# Designing a minibinder for ribosome-binding factor A

A leucine on one helix of bacterial ribosome-binding factor A sits amid a cluster of side chains from our starting design, an 85-residue helical minibinder. Basic residues lie beside this leucine, and the site continues across a β-sheet to the target's C-terminal helix.

Target: MATNRIKQINALLQSQLSRLLLKELDFKEGIIATVIKVDTTKDLSICRVFLSVMPEKETRETLKFLRRNVVSLQMALNKKVFLRKTPKLVFLPYQETEEIRVEKLLEEL

Starting binder: MFSSSSPSAEEIKEVVRKLVKKLEKAGQLSPENSKKMVEEFFKFLSKNPNPKKLVKFFRKLAKKYGVDPPYIPFAVLQFADIILQ

The predicted pose of the binder on its target:
């Protein structure tokens, strides 16, 4: 099923993006930016990356930083994943109650 | 899938150092507690536990060393995303 393959692609992209954000970017000191989920279109053209930023007041500036670096992130991602095509990254703030949703994800481990 | 294979012990150590440092820089760990947390994690890692146990232990240590509850799920999720893939 195409849905099962997209779930696998989302898991791969979330893992690789989490690595890249940890290892390849120099965020402002004291910032923790975490990928909460990714949502990739079935044609692999767009990957929506939903982020939570701690502290929350830094969210706008952190998203701006990511958008300024998107080309280098896409190049790095392309080197790490072997997909039919590497989707364009769109960085978005996480809009649900963060503590409840993230805690639920951790319980599923 | 190049990056979806199990990470080496050395990659796991690097990720832990980086995450603990980020928590320290966020005011969540003293430098002393950061060092203790990393050392304690590495001792557990040397027993070669499975990756799910590593994630659970990282969460346990973050709580033990007083990381504020709002920070814990995000640091643990980033750790899990990297090592469980």
């Amino acid at each position: 099923m195409a849905t099962n393959r997209i779930k696998q692609i989302n898991a791969l992209l979330q893992s690789q993006l989490s690595r890249l954000l940890l290892k390849e970017l120099d965020f402002k000191e004291g910032i923790i930016a975490t990928v909460i989920k990714v949502d990739t279109t079935k044609d692999l053209s767009i990957c929506r990356v939903f982020l939570s930023v701690m502290p929350e007041k830094e969210t706008r500036e952190t998203l701006k930083f990511l958008r300024r670096n998107v080309v280098s992130l896409q190049m790095a991602l392309n080197k790490k994943v072997f997909l039919r095509k590497t989707p364009k990254l769109v960085f978005l703030p996480y809009q649900e109650t963060e503590e409840i949703r993230v805690e639920k994800l951790l319980e599923e481990l | 899938m190049f990056s979806s294979s199990s990470p080496s012990a050395e990659e796991i150590k690097e990720v832990v150092r980086k995450l603990v440092k980020k928590l320290e820089k966020a005011g969540q760990l003293s430098p002393e507690n950061s060092k203790k947390m990393v050392e304690e994690f590495f001792k557990f890692l040397s027993k070669n536990p499975n990756p799910k146990k590593l994630v659970k232990f990282f969460r346990k240590l973050a709580k033990k060393y007083g990381v504020d509850p709002p920070y814990i799920p995000f640091a643990v999720l980033q750790f899990a995303d990297i090592i469980l893939q």

Every structure and effect on binding here is a model's prediction, presumably a reasonable guess but never a measurement.

The leucine is target L22, and binder helix 1 lies against it and the neighboring R19 and K23. Binder helix 4 crosses the sheet at target T34, I36, S52 and M54, and also reaches target V102 and L106. Each variant is built on, and compared with, the best design so far: the incumbent.

## 1. A26E + L84R

Binder A26, in helix 1, rests against target G30. Binder L84, in the C-terminal tail, meets target L109.

Predicted affinity after A26E + L84R is sharply reduced. The model cannot place the variant reliably, so there are no new contacts to read. Both substitutions put a charge where a nonpolar side chain met the target, and either could be responsible.

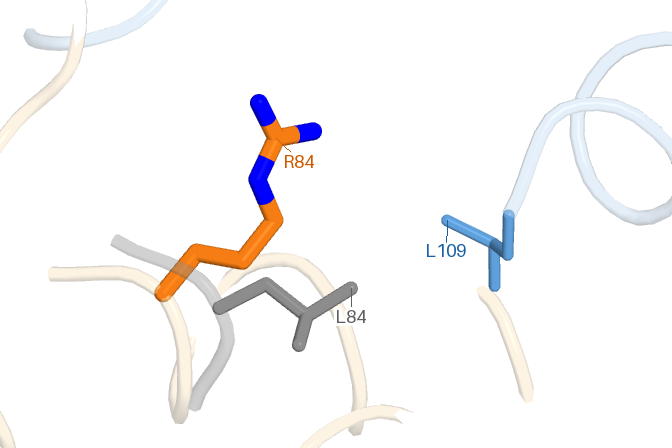
L84R near target L109, with the variant overlaid on the earlier pose; old side chains are gray, new ones orange and target residues blue. Here and below, any dashes link polar atoms that lie close in one sampled model; the description keeps to bonds found in a majority of the models.

## 2. L19W + K25R + L77F

In binder helix 1, L19 touches target L22 and K25 forms a salt bridge with target E29. Binder L77, in helix 4, contacts target T34, I36 and V102.

Swapping in L19W + K25R + L77F is expected to leave a much weaker binder. No dependable pose emerges. Arginine preserves the charge, so crowding by the aromatic rings is the more plausible explanation.

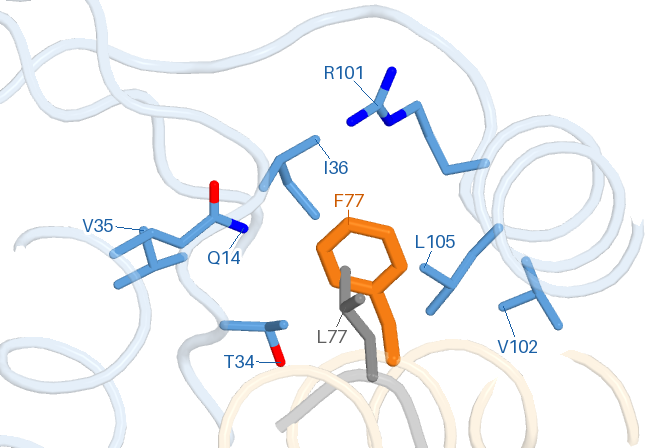
L77F among target residues including T34, I36 and V102.

## 3. L19E + D81E

Binder L19 lies against target L22. Binder D81, in helix 4, hydrogen-bonds to target Q14 and S18, and through its backbone to target S15.

For L19E + D81E, modelled affinity worsens greatly, and the binding mode becomes uncertain. Burying a carboxylate beside a leucine is costly, and the extra methylene at position 81 may overshoot its hydrogen-bond partners. This variant cannot separate those effects.

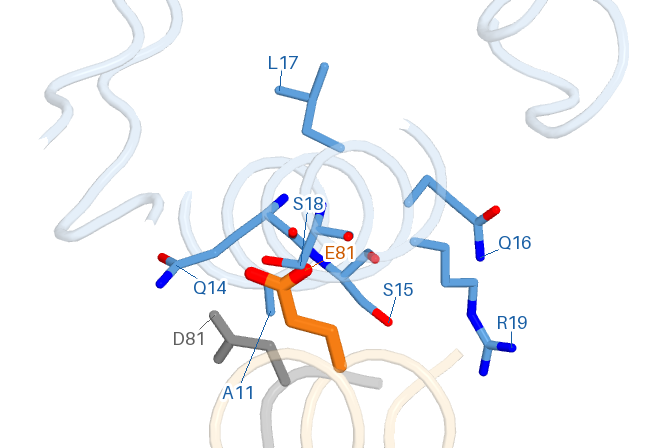
D81E near target Q14, S15 and S18, with the variant overlaid on the earlier pose.

## 4. S4D + E14R

Binder S4, in the N-terminal loop, has no lasting contact with the target. Binder E14, in helix 1, forms a salt bridge with target K23.

Computed affinity after S4D + E14R is reduced. Neither new residue holds a contact, and binder helix 3 loses its links from V55 to target L109 and from R59 to target E103. Charge reversal is the likely cause, since an arginine now stands where an acid paired with a lysine.

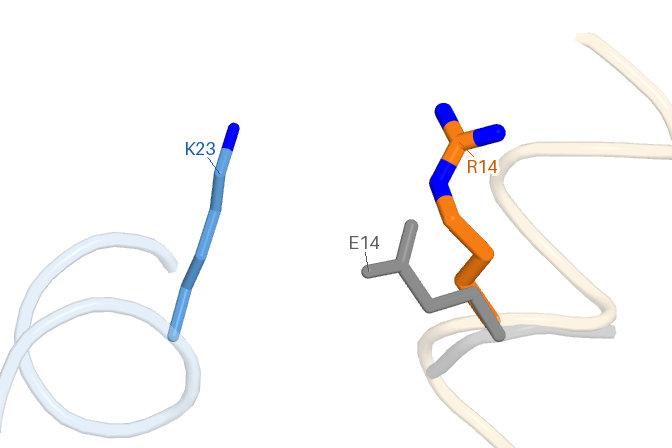
E14R and target K23.

## 5. E11D + V15A

In binder helix 1, E11 pairs with target R19, and V15 touches target L22.

E11D + V15A is predicted to make a far weaker binder, and the model finds no trustworthy placement. Both side chains shrink. Aspartate has less reach than glutamate, while alanine may leave a gap beside the target leucine.

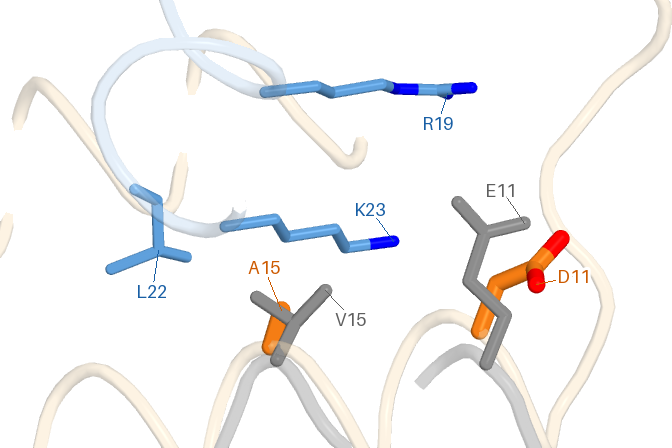
E11D and V15A with target R19, L22 and K23.

## 6. I82K + L84K

Binder I82, at the end of helix 4, lies against target S18 and R19, with a backbone hydrogen bond to the latter. Binder L84 contacts target L109.

With I82K + L84K, expected affinity falls steeply. The variant has no well-defined pose. Both lysines replace hydrophobic contacts, and binder K82 would probably also be repelled by target R19.

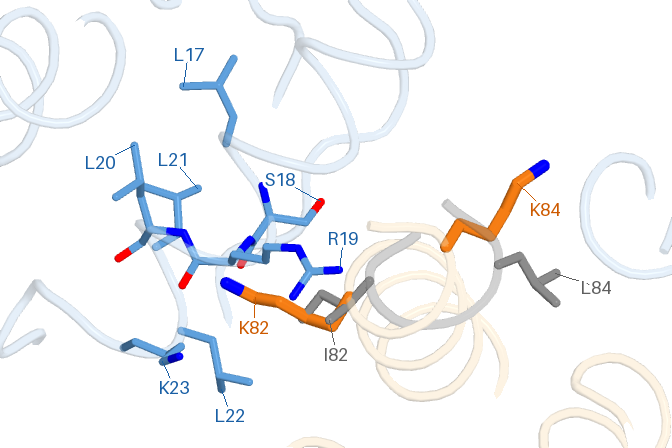
I82K and L84K with target residues including S18 and R19, the variant overlaid on the earlier pose.

## 7. F2I + P70Y

Binder F2, in the N-terminal loop, has no persistent target contact. Binder P70, in helix 4, only grazes target M54 and E99.

Predicted affinity after F2I + P70Y is improved, and this variant becomes the incumbent. Binder I2 reaches target I9 and L12, while binder Y70 settles against target M54. Added nonpolar contact from either may explain the gain. It comes despite the loss of the helix 3 links to target L109 and E103, and of a hydrogen bond from binder Q78 to the backbone of target S18.

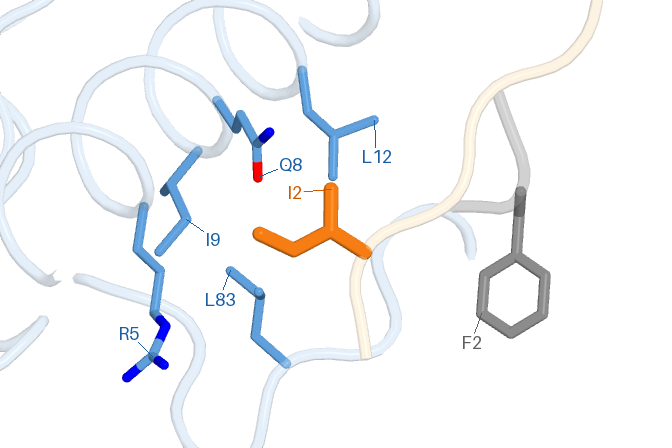
F2I near target I9 and L12, with the earlier binder overlaid on the new pose.

## 8. I2V + L77M

Binder I2 touches target I9 and L12, and binder L77 now rests on target T34 and I36.

Swapping in I2V + L77M is expected to leave a much weaker binder. Binder V2 loses its hold on the target, whereas binder M77 keeps the leucine's partners and adds target V102. The contacts point toward the shorter side chain at position 2, though they hardly account for so large a drop.

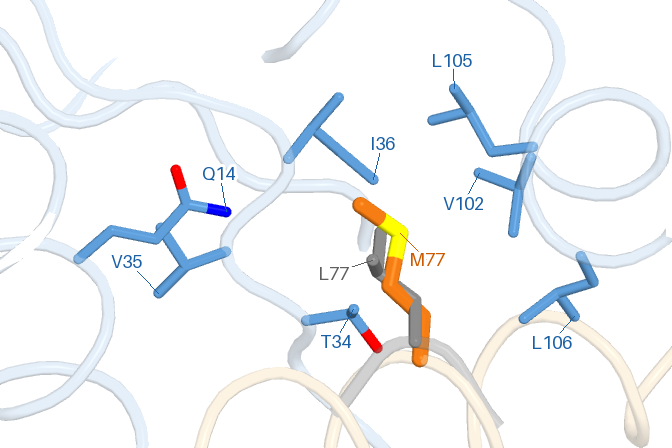
L77M among target residues including T34, I36 and V102.

## 9. P7A + P73I + F74L

Binder loop residue P7 brushes target R19. In binder helix 4, P73 now lacks a steady partner, while F74 contacts target I36, S52 and M54 and makes a backbone hydrogen bond to target T34.

For P7A + P73I + F74L, modelled affinity improves, and all three substitutions carry forward. Binder A7 remains peripheral, but I73 meets target V102, E103 and L106. Binder L74 keeps the backbone bond and nestles among target I32, T34, S52, V53 and M54, while binder L77 leaves the sheet. Leucine may fit this surface better than a rigid ring, although no substitution here is tested alone.

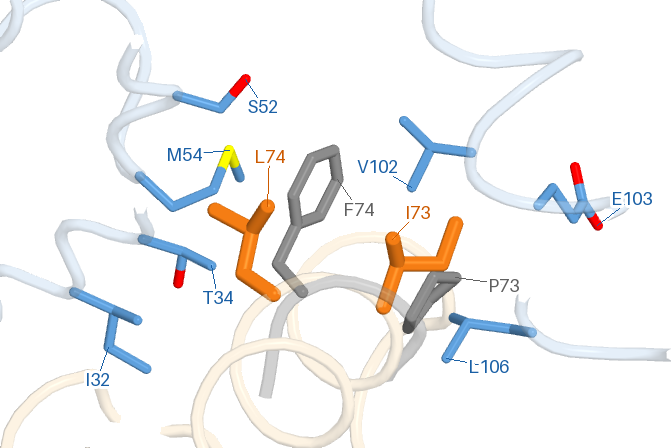
F74L and P73I with target residues including T34, M54, V102 and L106.

## 10. I73E + Q78T

Binder I73 lies along target V102, E103 and L106. Binder Q78, in helix 4, touches target L22 and has regained its hydrogen bond to the backbone of target S18.

Computed affinity after I73E + Q78T is essentially unchanged, so the incumbent stays. Both new side chains only skim the target, and binder L77 returns to target T34 and I36. That shift may compensate, and it suggests that neither I73 nor Q78 is indispensable.

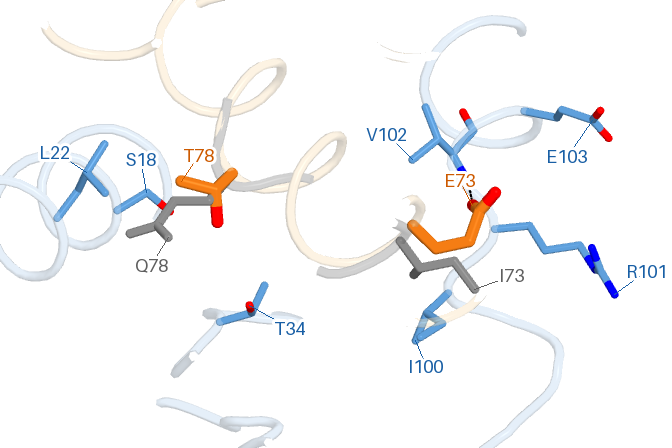
Q78T and I73E with target residues including S18, L22, I100 and V102.

## 11. L74I + V76I + L84F

Binder L74 sits on the target sheet, V76 in the same helix touches target L106, and binder L84 just reaches target L109.

L74I + V76I + L84F is predicted to make a far weaker binder. The model cannot settle on a pose. Every position stays hydrophobic, so shape is the likely problem: isoleucine branches closer to the backbone than leucine, and the other two substitutions add bulk.

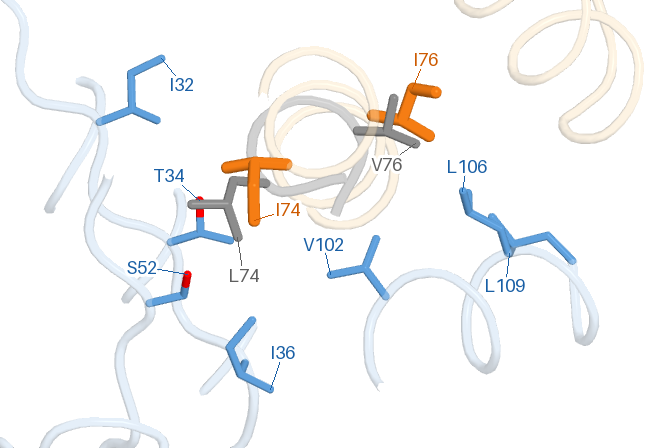
L74I and V76I with target residues including T34, S52 and L106.

## 12. D68E + D81N

Binder loop residue D68 has no regular target partner. Binder D81 hydrogen-bonds to target Q14, S15 and S18.

With D68E + D81N, expected affinity rises, giving a new incumbent. Binder E68 still makes no steady contact. Binder N81 retains the aspartate's bonds and adds one to the backbone of target V35, while binder Y70 gains a hydrogen bond to target E96 and contact with target V102. Asparagine is the likelier contributor, since its amide can donate a hydrogen bond and aspartate's carboxylate cannot.

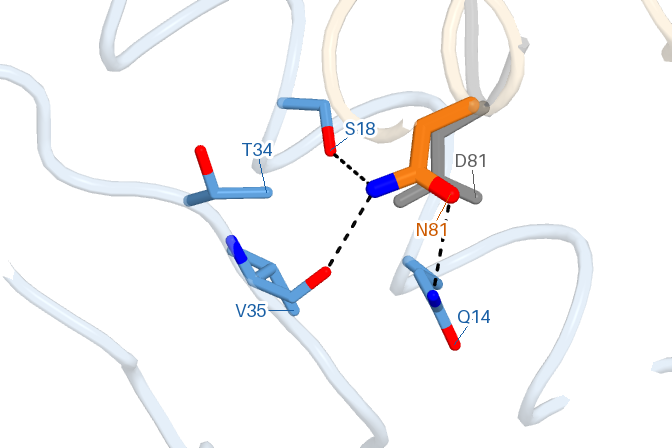
D81N with target Q14, S18, T34 and V35.

## 13. L74K + N81M

Binder L74 covers target T34, S52, V53 and M54. Binder N81 bonds to target Q14, S15, S18 and V35.

Predicted affinity after L74K + N81M is greatly reduced. Binder K74 gains a hydrogen bond to target S52 and a salt bridge with target E96, but gives up target V53 and M54, and binder Y70 loses its bonds to target S52 and E96. Binder M81 touches target Q14 and L109 but keeps only the backbone bond to target S15. The new salt bridge apparently cannot repay the lost packing and hydrogen bonds.

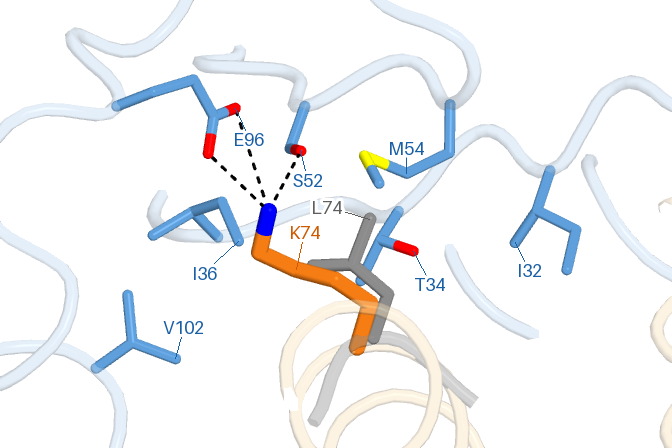
L74K with target residues including T34, S52, M54 and E96.

## 14. L77Q + Q85R

In this incumbent, binder L77 leans on target L105 and L106. The binder's terminal Q85 touches target S15.

Swapping in L77Q + Q85R is expected to leave an about equally good binder, and neither substitution is kept. Binder Q77 contacts target T34, and R85 reaches target A11 and S15. Binder R59 gains a salt bridge with target E108, while Y70 and I73 slip off target V102. Gains and losses may cancel, and position 77 appears not to require a hydrocarbon side chain.

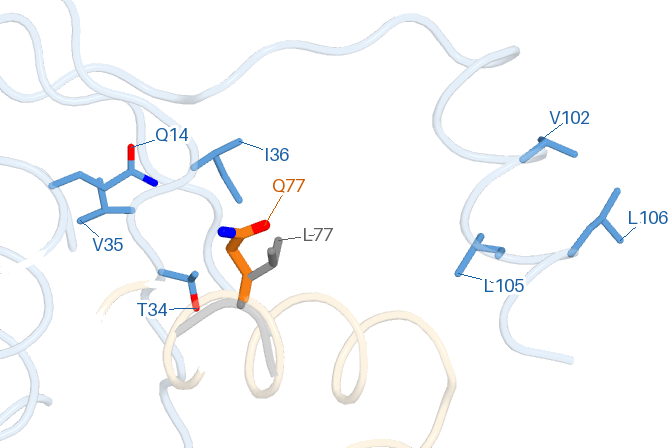
L77Q with target residues including T34, L105 and L106.

## 15. E14D + K18R + Q78P

Binder E14 pairs with target K23, and binder K18, also in helix 1, lies across target L22 and K23. Binder Q78 touches target L22.

For E14D + K18R + Q78P, modelled affinity is roughly maintained, and the incumbent stands. Binder D14 keeps the salt bridge, R18 keeps the lysine's contacts, and P78 meets target T34. Conserved charges probably explain the tolerance in helix 1, while position 78 accepts even a proline, which often disrupts helices.

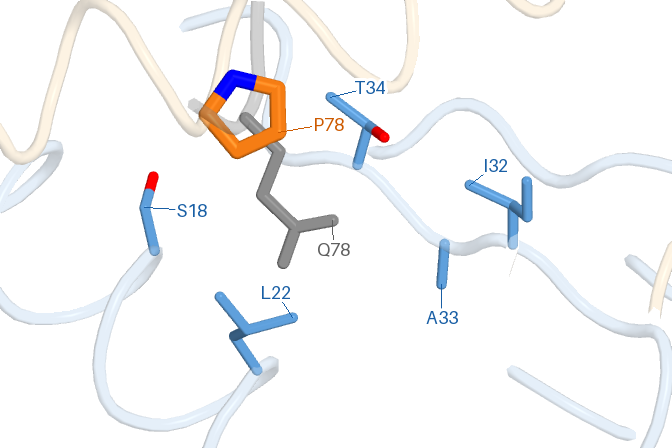
Q78P with target residues including S18, L22 and T34.

## 16. E11D + A26L + Y71L

Binder E11 now forms salt bridges with target R19 and K23, and binder A26 sits against target G30. Binder Y71, in helix 4, covers target I32 and M54.

Computed affinity after E11D + A26L + Y71L is sharply reduced. Binder D11 keeps the salt bridges but loses the accompanying packing. Binder L26 spreads onto target I32 and P55, while binder K22, L23 and L71 all lack the contact with target I32 seen before. The larger residue at 26 may displace its neighbors, but the lost ring or the shorter acid could matter as much.

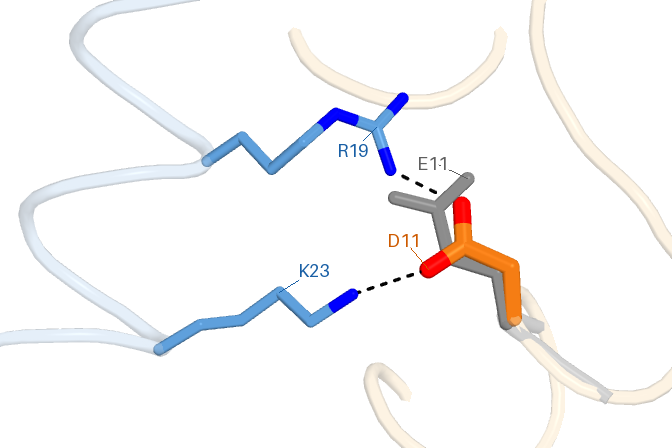
E11D with target R19 and K23.

## What this target wants from a binder

The best design is variant 12, which carries F2I + P7A + D68E + P70Y + P73I + F74L + D81N. It is predicted to bind far better than the start, with a confidently modelled interface.

Final binder: MISSSSASAEEIKEVVRKLVKKLEKAGQLSPENSKKMVEEFFKFLSKNPNPKKLVKFFRKLAKKYGVEPYYIILAVLQFANIILQ

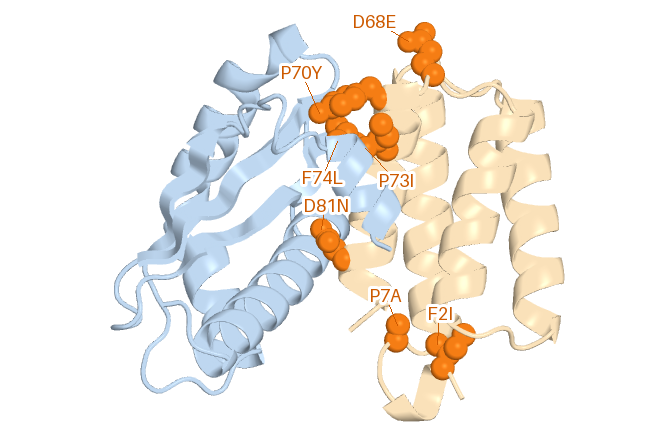
The final complex, with the target pale blue, the binder pale orange and side chains that differ from the start as orange spheres.

Because substitutions come in groups, advice on single positions is inference. In binder helix 1, the predictions favor acids facing target R19 and K23: glutamate at 11, and glutamate or aspartate at 14. They also favor binder V15 and L19 against target L22, and a small alanine at 26 beside target G30.

In binder helix 4, they favor tyrosines at 70 and 71 around target M54, leucine at 74 on the sheet, and asparagine at 81, which bonds to both the target's helix and its strand. Hydrophobic residues at binder 76, 82 and 84 complete the interface. Isoleucine is preferred at binder position 2, although its contacts do not persist in the final model. Binder positions 73, 77 and 78 each tolerate a polar replacement.

The predictions argue against positive charge at binder 14 or 82, near the target's basic residues, and against charge at binder 19, 26, 74 or 84. Even hydrophobic replacements at 15, 19, 26, 71, 74, 76 and 84 occur in variants predicted to bind much more weakly, so matching side-chain shape appears to matter as much as matching polarity.